Minibinder variants against an IrrE N-terminal-like domain

The target is an IrrE N-terminal-like domain-containing protein from unclassified Candidatus Bathyarchaeota.

Target sequence: MECGDLPQEKGPRSQIGGGSLEIEETRGSTLLSSEFERAQSYGELFTLVKRAVKNTLGIHRVGLMLYMGNLPIRVGGFHPIGTNEIIINRRLMKRPLDSRSKANIFTLLLHEYLHSLGYIDEREVRALTYQISAENFGKDHPVTKAAVIGPWLDIDIEEYEEAVEDMNLELIRDFERVESHYII

Starting binder sequence: MKSEAEKLDEALDSYMRFRRSASDDDDDEEVRLEQIKLAIEVIKKASDDELIKLAAMLGISPLYFI

Predicted structure:
Amino acid sequence: MECGDLPQEKGPRSQIGGGSLEIEETRGSTLLSSEFERAQSYGELFTLVKRAVKNTLGIHRVGLMLYMGNLPIRVGGFHPIGTNEIIINRRLMKRPLDSRSKANIFTLLLHEYLHSLGYIDEREVRALTYQISAENFGKDHPVTKAAVIGPWLDIDIEEYEEAVEDMNLELIRDFERVESHYII
Amino acid sequence: MKSEAEKLDEALDSYMRFRRSASDDDDDEEVRLEQIKLAIEVIKKASDDELIKLAAMLGISPLYFI
């Protein structure tokens, strides 16, 4: 009787050497990479952030509202602690959403989402950002590189030193079948 | 003439007072937008060093661009 047999042993993919290539079960990082490539909105990216955090940390939060507005160019975004809002900086958002833009936005949203989960210490948030990114996308993925180097590292901040007079706040309404958003 | 530190303190005071007065009715969009606007005023007036200190209150991501 093979009661202790793990399903990964007989697939077309590999044989069993303890700890070999049973990675199909461990992370679905390939699945998240495919979803990342398909994502075409800030809301879809945010949903993927929540999935990545759930995969790695086993926790999640509902009821968050995503806003876009004009912030000083040196600020990617913020989350007023104790609230349900995340605000991202419209001045940094470039369309169309190519892979690098999505990686920057994903990393920013992940950072703020971790704050919303109660992770206040910036060193810890940066370490978690890397861990979550690497586990769900792999070390070489654009998301993971943005987590290591910092998003928008190559932006010329001097080109954008304009005053921020009009905040132009906009609620991003891209909620994709997440019934738990309003359980409050 | 107000110093930059005094302008930040006033913005912080406005934000904190609004947060205390509005916490029981925070499901109103107008209340949420005003709170966000006041937080942005704090961010606009903070130096780079002050933004780091404000992270515990506002969850700011300034290190990506400093």

All structures and binding outcomes here are computational predictions, and none comes from an assay.

As far as predicted binding goes, I36F is strongly detrimental relative to the starting design, which is the initial reference. Ile36, in the binder's second helix, rests against target Tyr67, Glu85, Ile87 and Leu169. The phenylalanine trades Tyr67 and Glu85 for Phe78, Pro80 and Met167, while binder Ile40 and Ile43 lose their hold on Phe78. The ring seems to displace its neighbors from a hydrophobic patch they already fit.

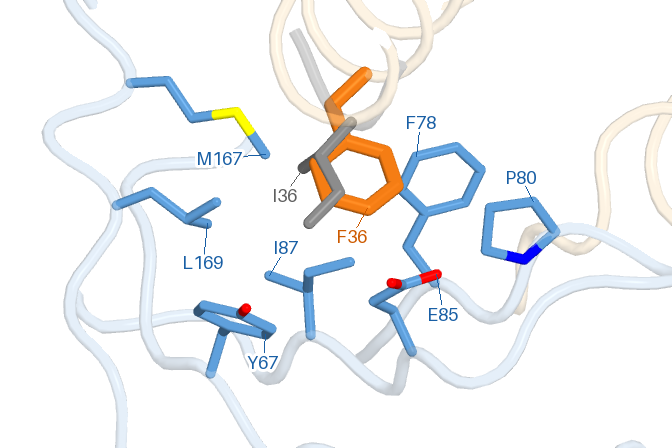
I36F near target Tyr67, Phe78, Ile87 and Leu169, with the old side chain in gray, the new one in orange and target residues in blue. Throughout, dashed lines are the polar contacts of just the one model drawn; the text counts only contacts that most of the models share.

Q35L, when compared with the reference, produces equivalent predicted binding. Gln35, in the same helix, hydrogen bonds to target Glu85. Leucine cannot do so and finds no lasting partner, although binder Ile36 picks up target Pro80. The hydrogen bond appears dispensable.

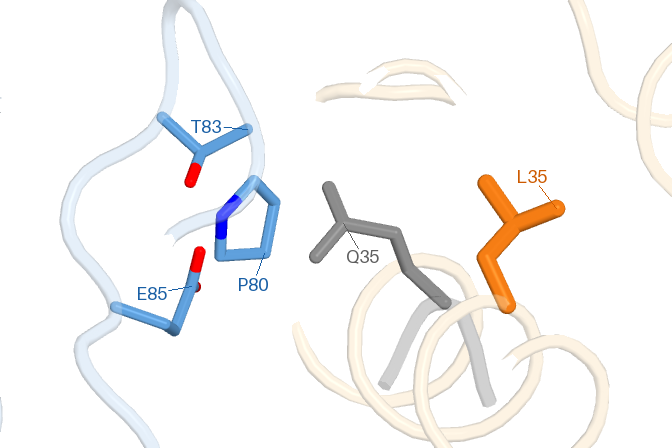
Q35L with target Pro80, Thr83 and Glu85.

The M57H substitution is neutral with respect to predicted affinity. Residue 57, at the end of the binder's third helix, forms a backbone hydrogen bond with target Ile81 as either methionine or histidine. A contact made by the main chain plausibly leaves the side chain free to vary.

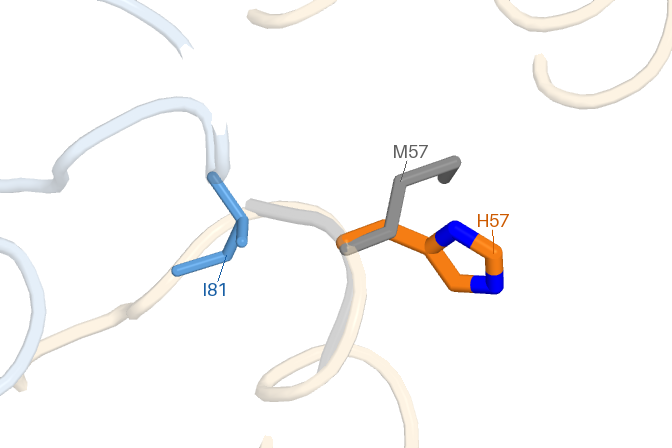
M57H beside target Ile81.

A39L probably makes no difference to modelled binding. Ala39, in the second helix, lies against target Phe78, and leucine does too. The binder repositions, gaining a salt bridge from its Glu29 to target Arg173 and losing the hydrogen bond from its Ser61 to target Glu112. The extra bulk is accommodated without net benefit.

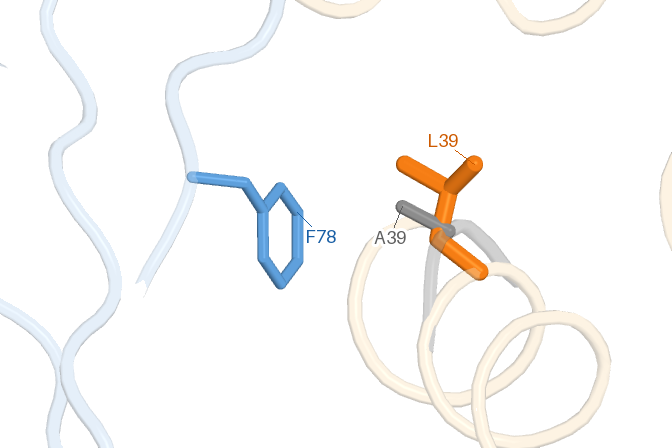
A39L beside target Phe78.

Consider A39G, which is predicted to worsen binding greatly. With the methyl group gone, residue 39 only grazes target Phe78, and new contacts from binder Arg19 and Ile43 do not compensate. Since alanine and leucine both serve, the position seems to need some nonpolar side chain against that ring. Glycine may also destabilize the helix.

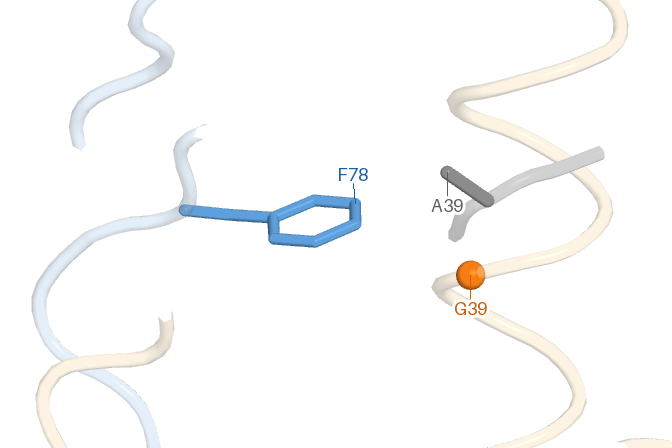
A39G beside target Phe78.

For binding the target, I43F with F65I is predicted to be highly detrimental. Residue 43, in the second helix, contacts target Pro72 and Phe78 both before and after. In the binder's C-terminal loop, Phe65 leans on target Val75, whereas isoleucine merely brushes Arg74. Binder Ser61 also loses its hydrogen bond to target Glu112. Crowding at 43 or lost packing at 65 could be responsible, and this variant cannot separate them.

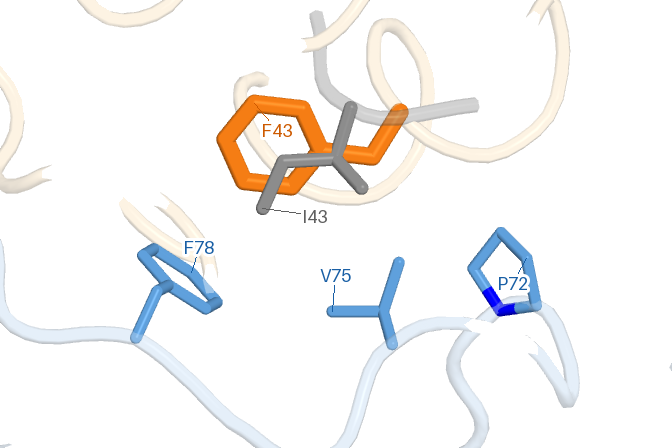
I43F with target Pro72, Val75 and Phe78.

Compared with the reference, K37R gives equivalent computed binding. Lys37, in the second helix, lies along target Met167 and Leu169, presumably using its aliphatic stem. Arginine keeps the charge but makes no persistent contact, so this packing seems to contribute little.

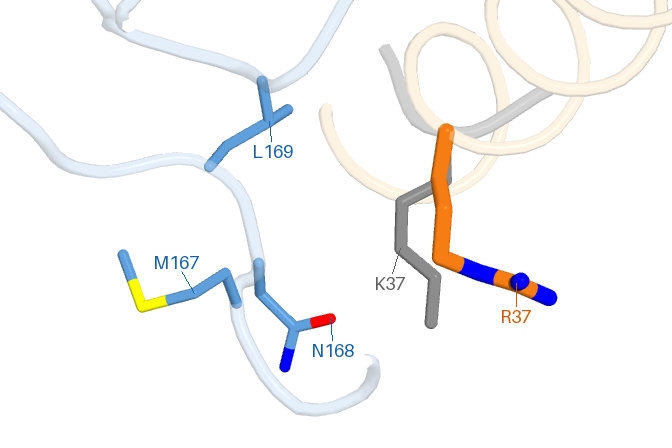
K37R with target Met167, Asn168 and Leu169.

The paired substitutions Q35E and L51A are neutral for predicted affinity. Glu35 gives up the hydrogen bond to target Glu85, and Ala51, in the third helix, no longer reaches target Arg74 as leucine did. The binder settles in a different position. Neither contact looks essential, and the reference remains the starting design.

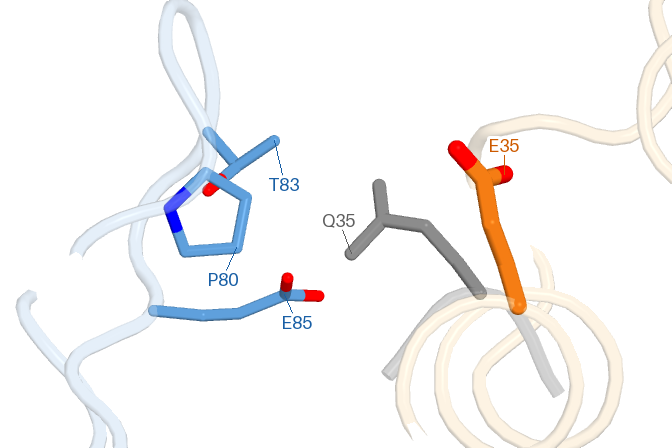
Q35E with target Pro80, Thr83 and Glu85.

I60V probably improves binding, according to the prediction. Residue 60 belongs to the binder's short strand, which pairs through its backbone with the target strand running from Gly76 to His79. Isoleucine contacts target Val75, while valine contacts both Val75 and Phe78, and binder Ile66 now reaches target His111. Valine keeps the beta branching that suits a strand, and its smaller size may let the strand sit more snugly. This variant becomes the reference.

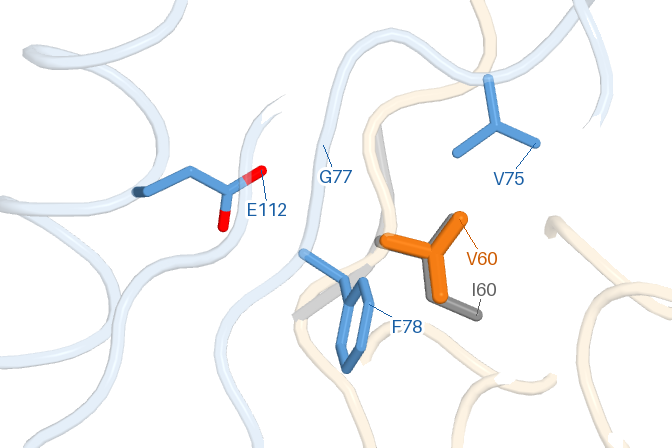
I60V with target Val75, Gly77, Phe78 and Glu112.

Consider K44Y, which tends to leave predicted binding alone. Lys44, at the end of the second helix, touches target Pro72 and hydrogen bonds to the backbone of Val164. Tyrosine instead lies along target Asn70, Leu71 and Pro72, bonding to the backbone of Asn70 and Leu71. Meanwhile, binder Phe65 and Ile66 lose contacts with target Arg126 and His111, so gains and losses may cancel. The mutation is not kept.

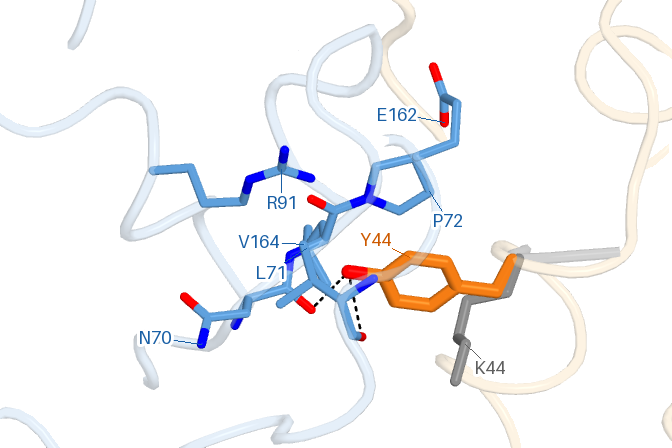
K44Y with target Asn70, Leu71, Pro72 and Val164.

As far as modelled binding goes, L33V with L58K is detrimental. Leu33, in the second helix, covers target Tyr67 and Leu169, which the shorter valine hardly reaches. Leu58, in the strand, pairs with the backbone of target His79 and touches Pro80, while lysine does neither. The strand slips its register, so that binder Gly59 pairs with target Ile81 and binder Ser61 with His79. Both mutations remove hydrophobic contact, and either could account for the loss.

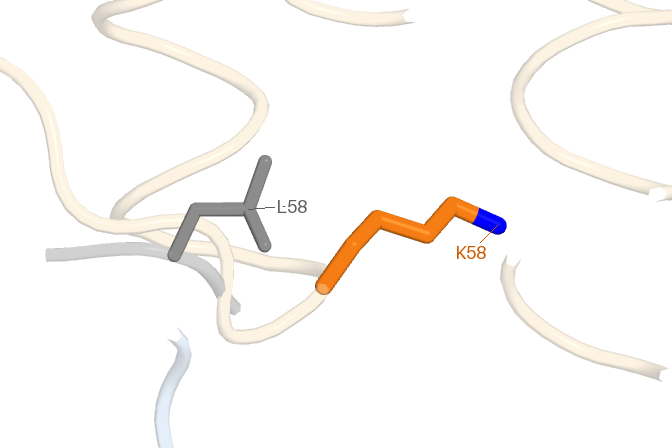
L58K, with the old binder laid onto the new pose and no target residue close enough to be drawn.

Q35E with P62I, when compared with the reference, produces tighter predicted binding. The contacts explain this poorly. Glu35 replaces a hydrogen bond to target Glu85 with a nearby like charge, and residue 62, in the strand, only skims the target around Arg74 before and after. However, the backbone of binder Ser61 gains a hydrogen bond to target Glu112, and binder Leu63 gains contact with target Gly76. Replacing proline may relax the strand, but neither mutation is tested alone. Both join I60V in the new reference.

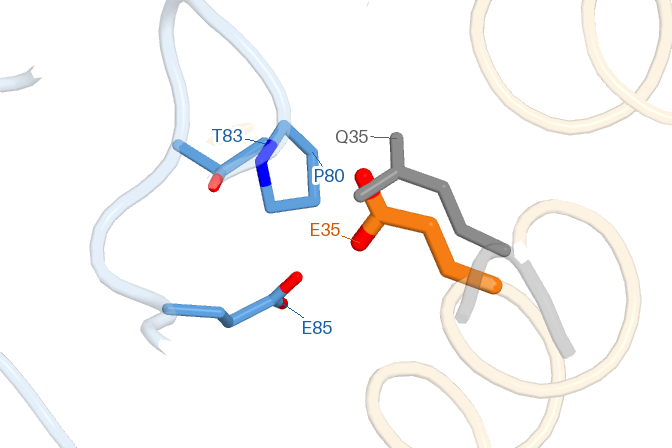
Q35E near target Pro80, Thr83 and Glu85.

The L63Y substitution sharply reduces predicted affinity. Leu63, in the loop just after the binder's strand, forms a backbone hydrogen bond with target Arg74 and nestles among Arg74, Gly76, Leu92 and Trp152. Tyrosine loses all of this and rests against target Pro151. The site appears to fit a branched aliphatic side chain better than a long ring with a polar tip.

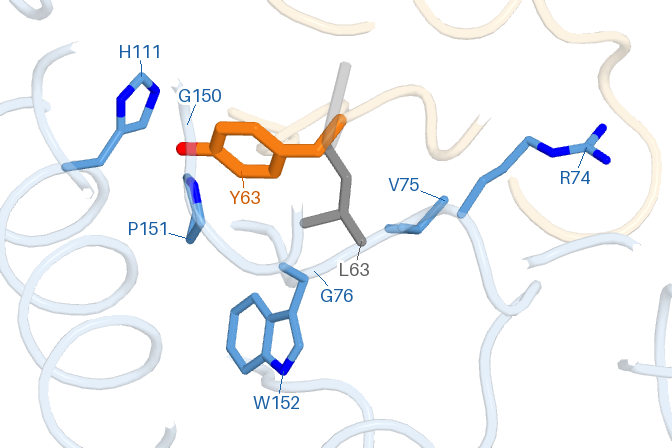
L63Y with target Arg74, Gly76, Pro151 and Trp152.

I66Q probably has no effect on computed binding. Ile66, the binder's C-terminal residue, contacts target His111 and Pro151, whereas glutamine makes only glancing contact with Leu153. Hydrophobic packing at the chain's end seems to be optional.

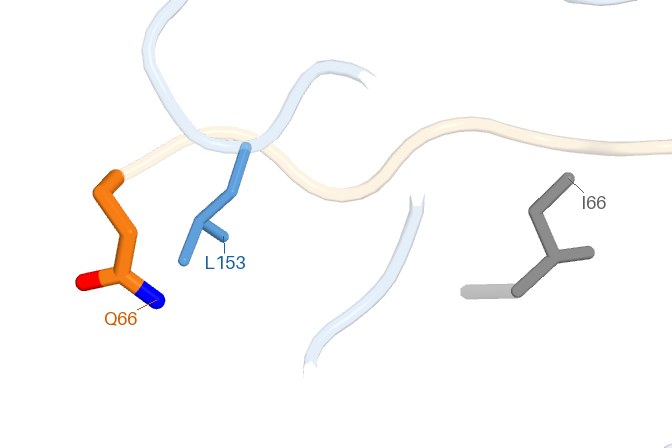
I66Q near target Leu153, with the old binder laid onto the new pose.

Consider F65W, which is expected to leave binding much as it is. In the current reference, binder Phe65 only just reaches target Arg126. Tryptophan lies against that arginine and adds a hydrogen bond from its backbone. Aromatic rings often pair well with arginine, but here the closer contact brings no clear gain, and the reference stands.

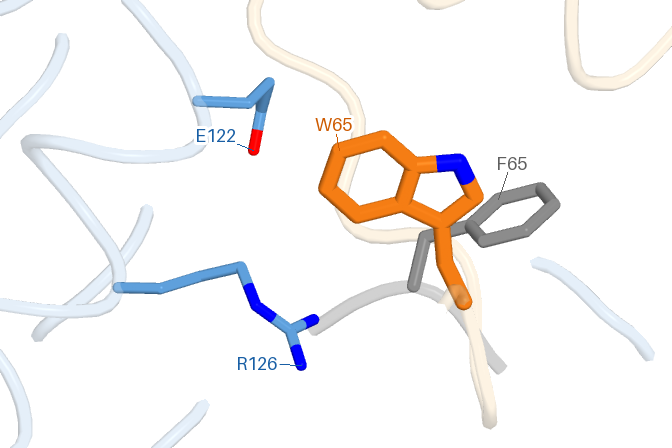
F65W with target Glu122 and Arg126.

In terms of predicted binding, K44Y with L63Y is detrimental. Binder Tyr44 again bonds to the backbone of target Asn70 and Leu71. Binder Tyr63 contacts target Gly76, Leu108, His111 and Pro151, but lacks leucine's hold on Arg74, Leu92 and Trp152, and binder Ser61 loses its backbone bond to target Glu112. The drop is smaller than with L63Y alone. Given the single variants, Tyr63 is its likelier cause.

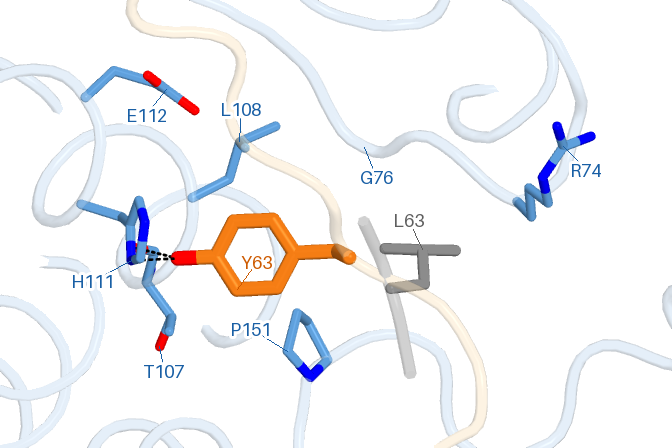
L63Y with target Arg74, Leu108, His111 and Pro151.

L63Y with F65I, set against the reference, produces looser predicted binding. Binder Tyr63 sits by target Leu108 and Pro151, again without the backbone bond to Arg74. Binder Ile65 brushes target Ile73, Arg74, Trp152 and Ile155, and the backbone bond from binder Ser61 to target Glu112 is lost. The penalty is milder than for L63Y alone, but Ile65 does not seem to replace the anchoring that Leu63 provides.

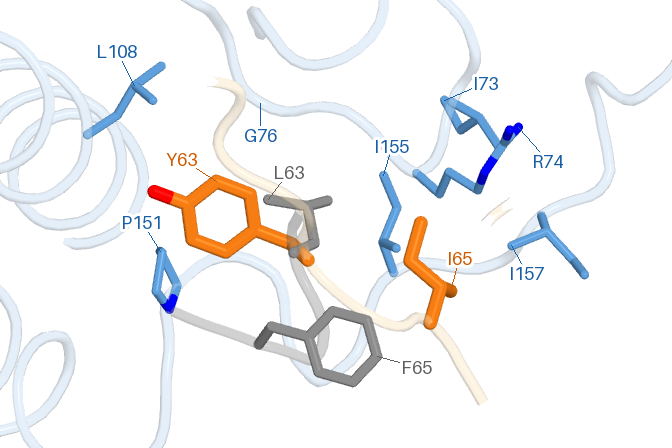
L63Y and F65I with target Ile73, Arg74, Leu108 and Pro151.

The M57L and L58I substitutions together are neutral with respect to predicted affinity. Binder Leu57 keeps the backbone hydrogen bond to target Ile81, as histidine did. Residue 58 moves its contact from target Pro80 to Phe78, suggesting that either aliphatic side chain can find a nonpolar partner here. Neither mutation is kept.

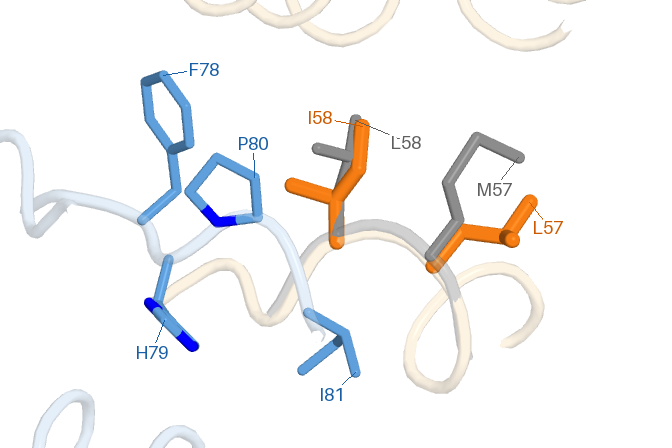
L58I and M57L with target Phe78, His79, Pro80 and Ile81.

The best design overall carries Q35E, I60V and P62I. It is predicted to bind better than the starting design, and its interface is modelled with confidence.

Final binder sequence: MKSEAEKLDEALDSYMRFRRSASDDDDDEEVRLEEIKLAIEVIKKASDDELIKLAAMLGVSILYFI

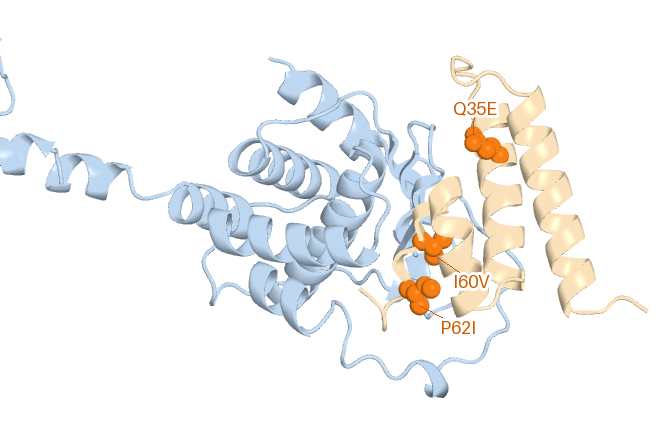
The final complex, with the target in pale blue, the binder in pale orange and side chains that differ from the start as orange spheres.

The predictions favor a binder that covers the target's hydrophobic patch around Tyr67, Phe78, Ile87 and Leu169 with a helix and pairs a strand with target Gly76 to His79. In the binder's helix, they favor isoleucine over phenylalanine at 36, and alanine or leucine over glycine at 39. Leu33, Ile40 and Ile43 complete this aliphatic face, though their individual roles are not isolated. In and after the binder's strand, they favor an aliphatic residue at 58, valine at 60, and leucine at 63 to reach target Leu92 and Trp152. Ile62 is supported only in combination with Glu35.

Binder positions 35, 37, 44, 57 and 66 tolerate the replacements tried, and 65 accepts tryptophan. The predictions argue against an aromatic ring at 36 or 63, glycine at 39, and the pairs I43F with F65I and L33V with L58K. At this target, they reward a close fit and a strand held in register more than larger side chains.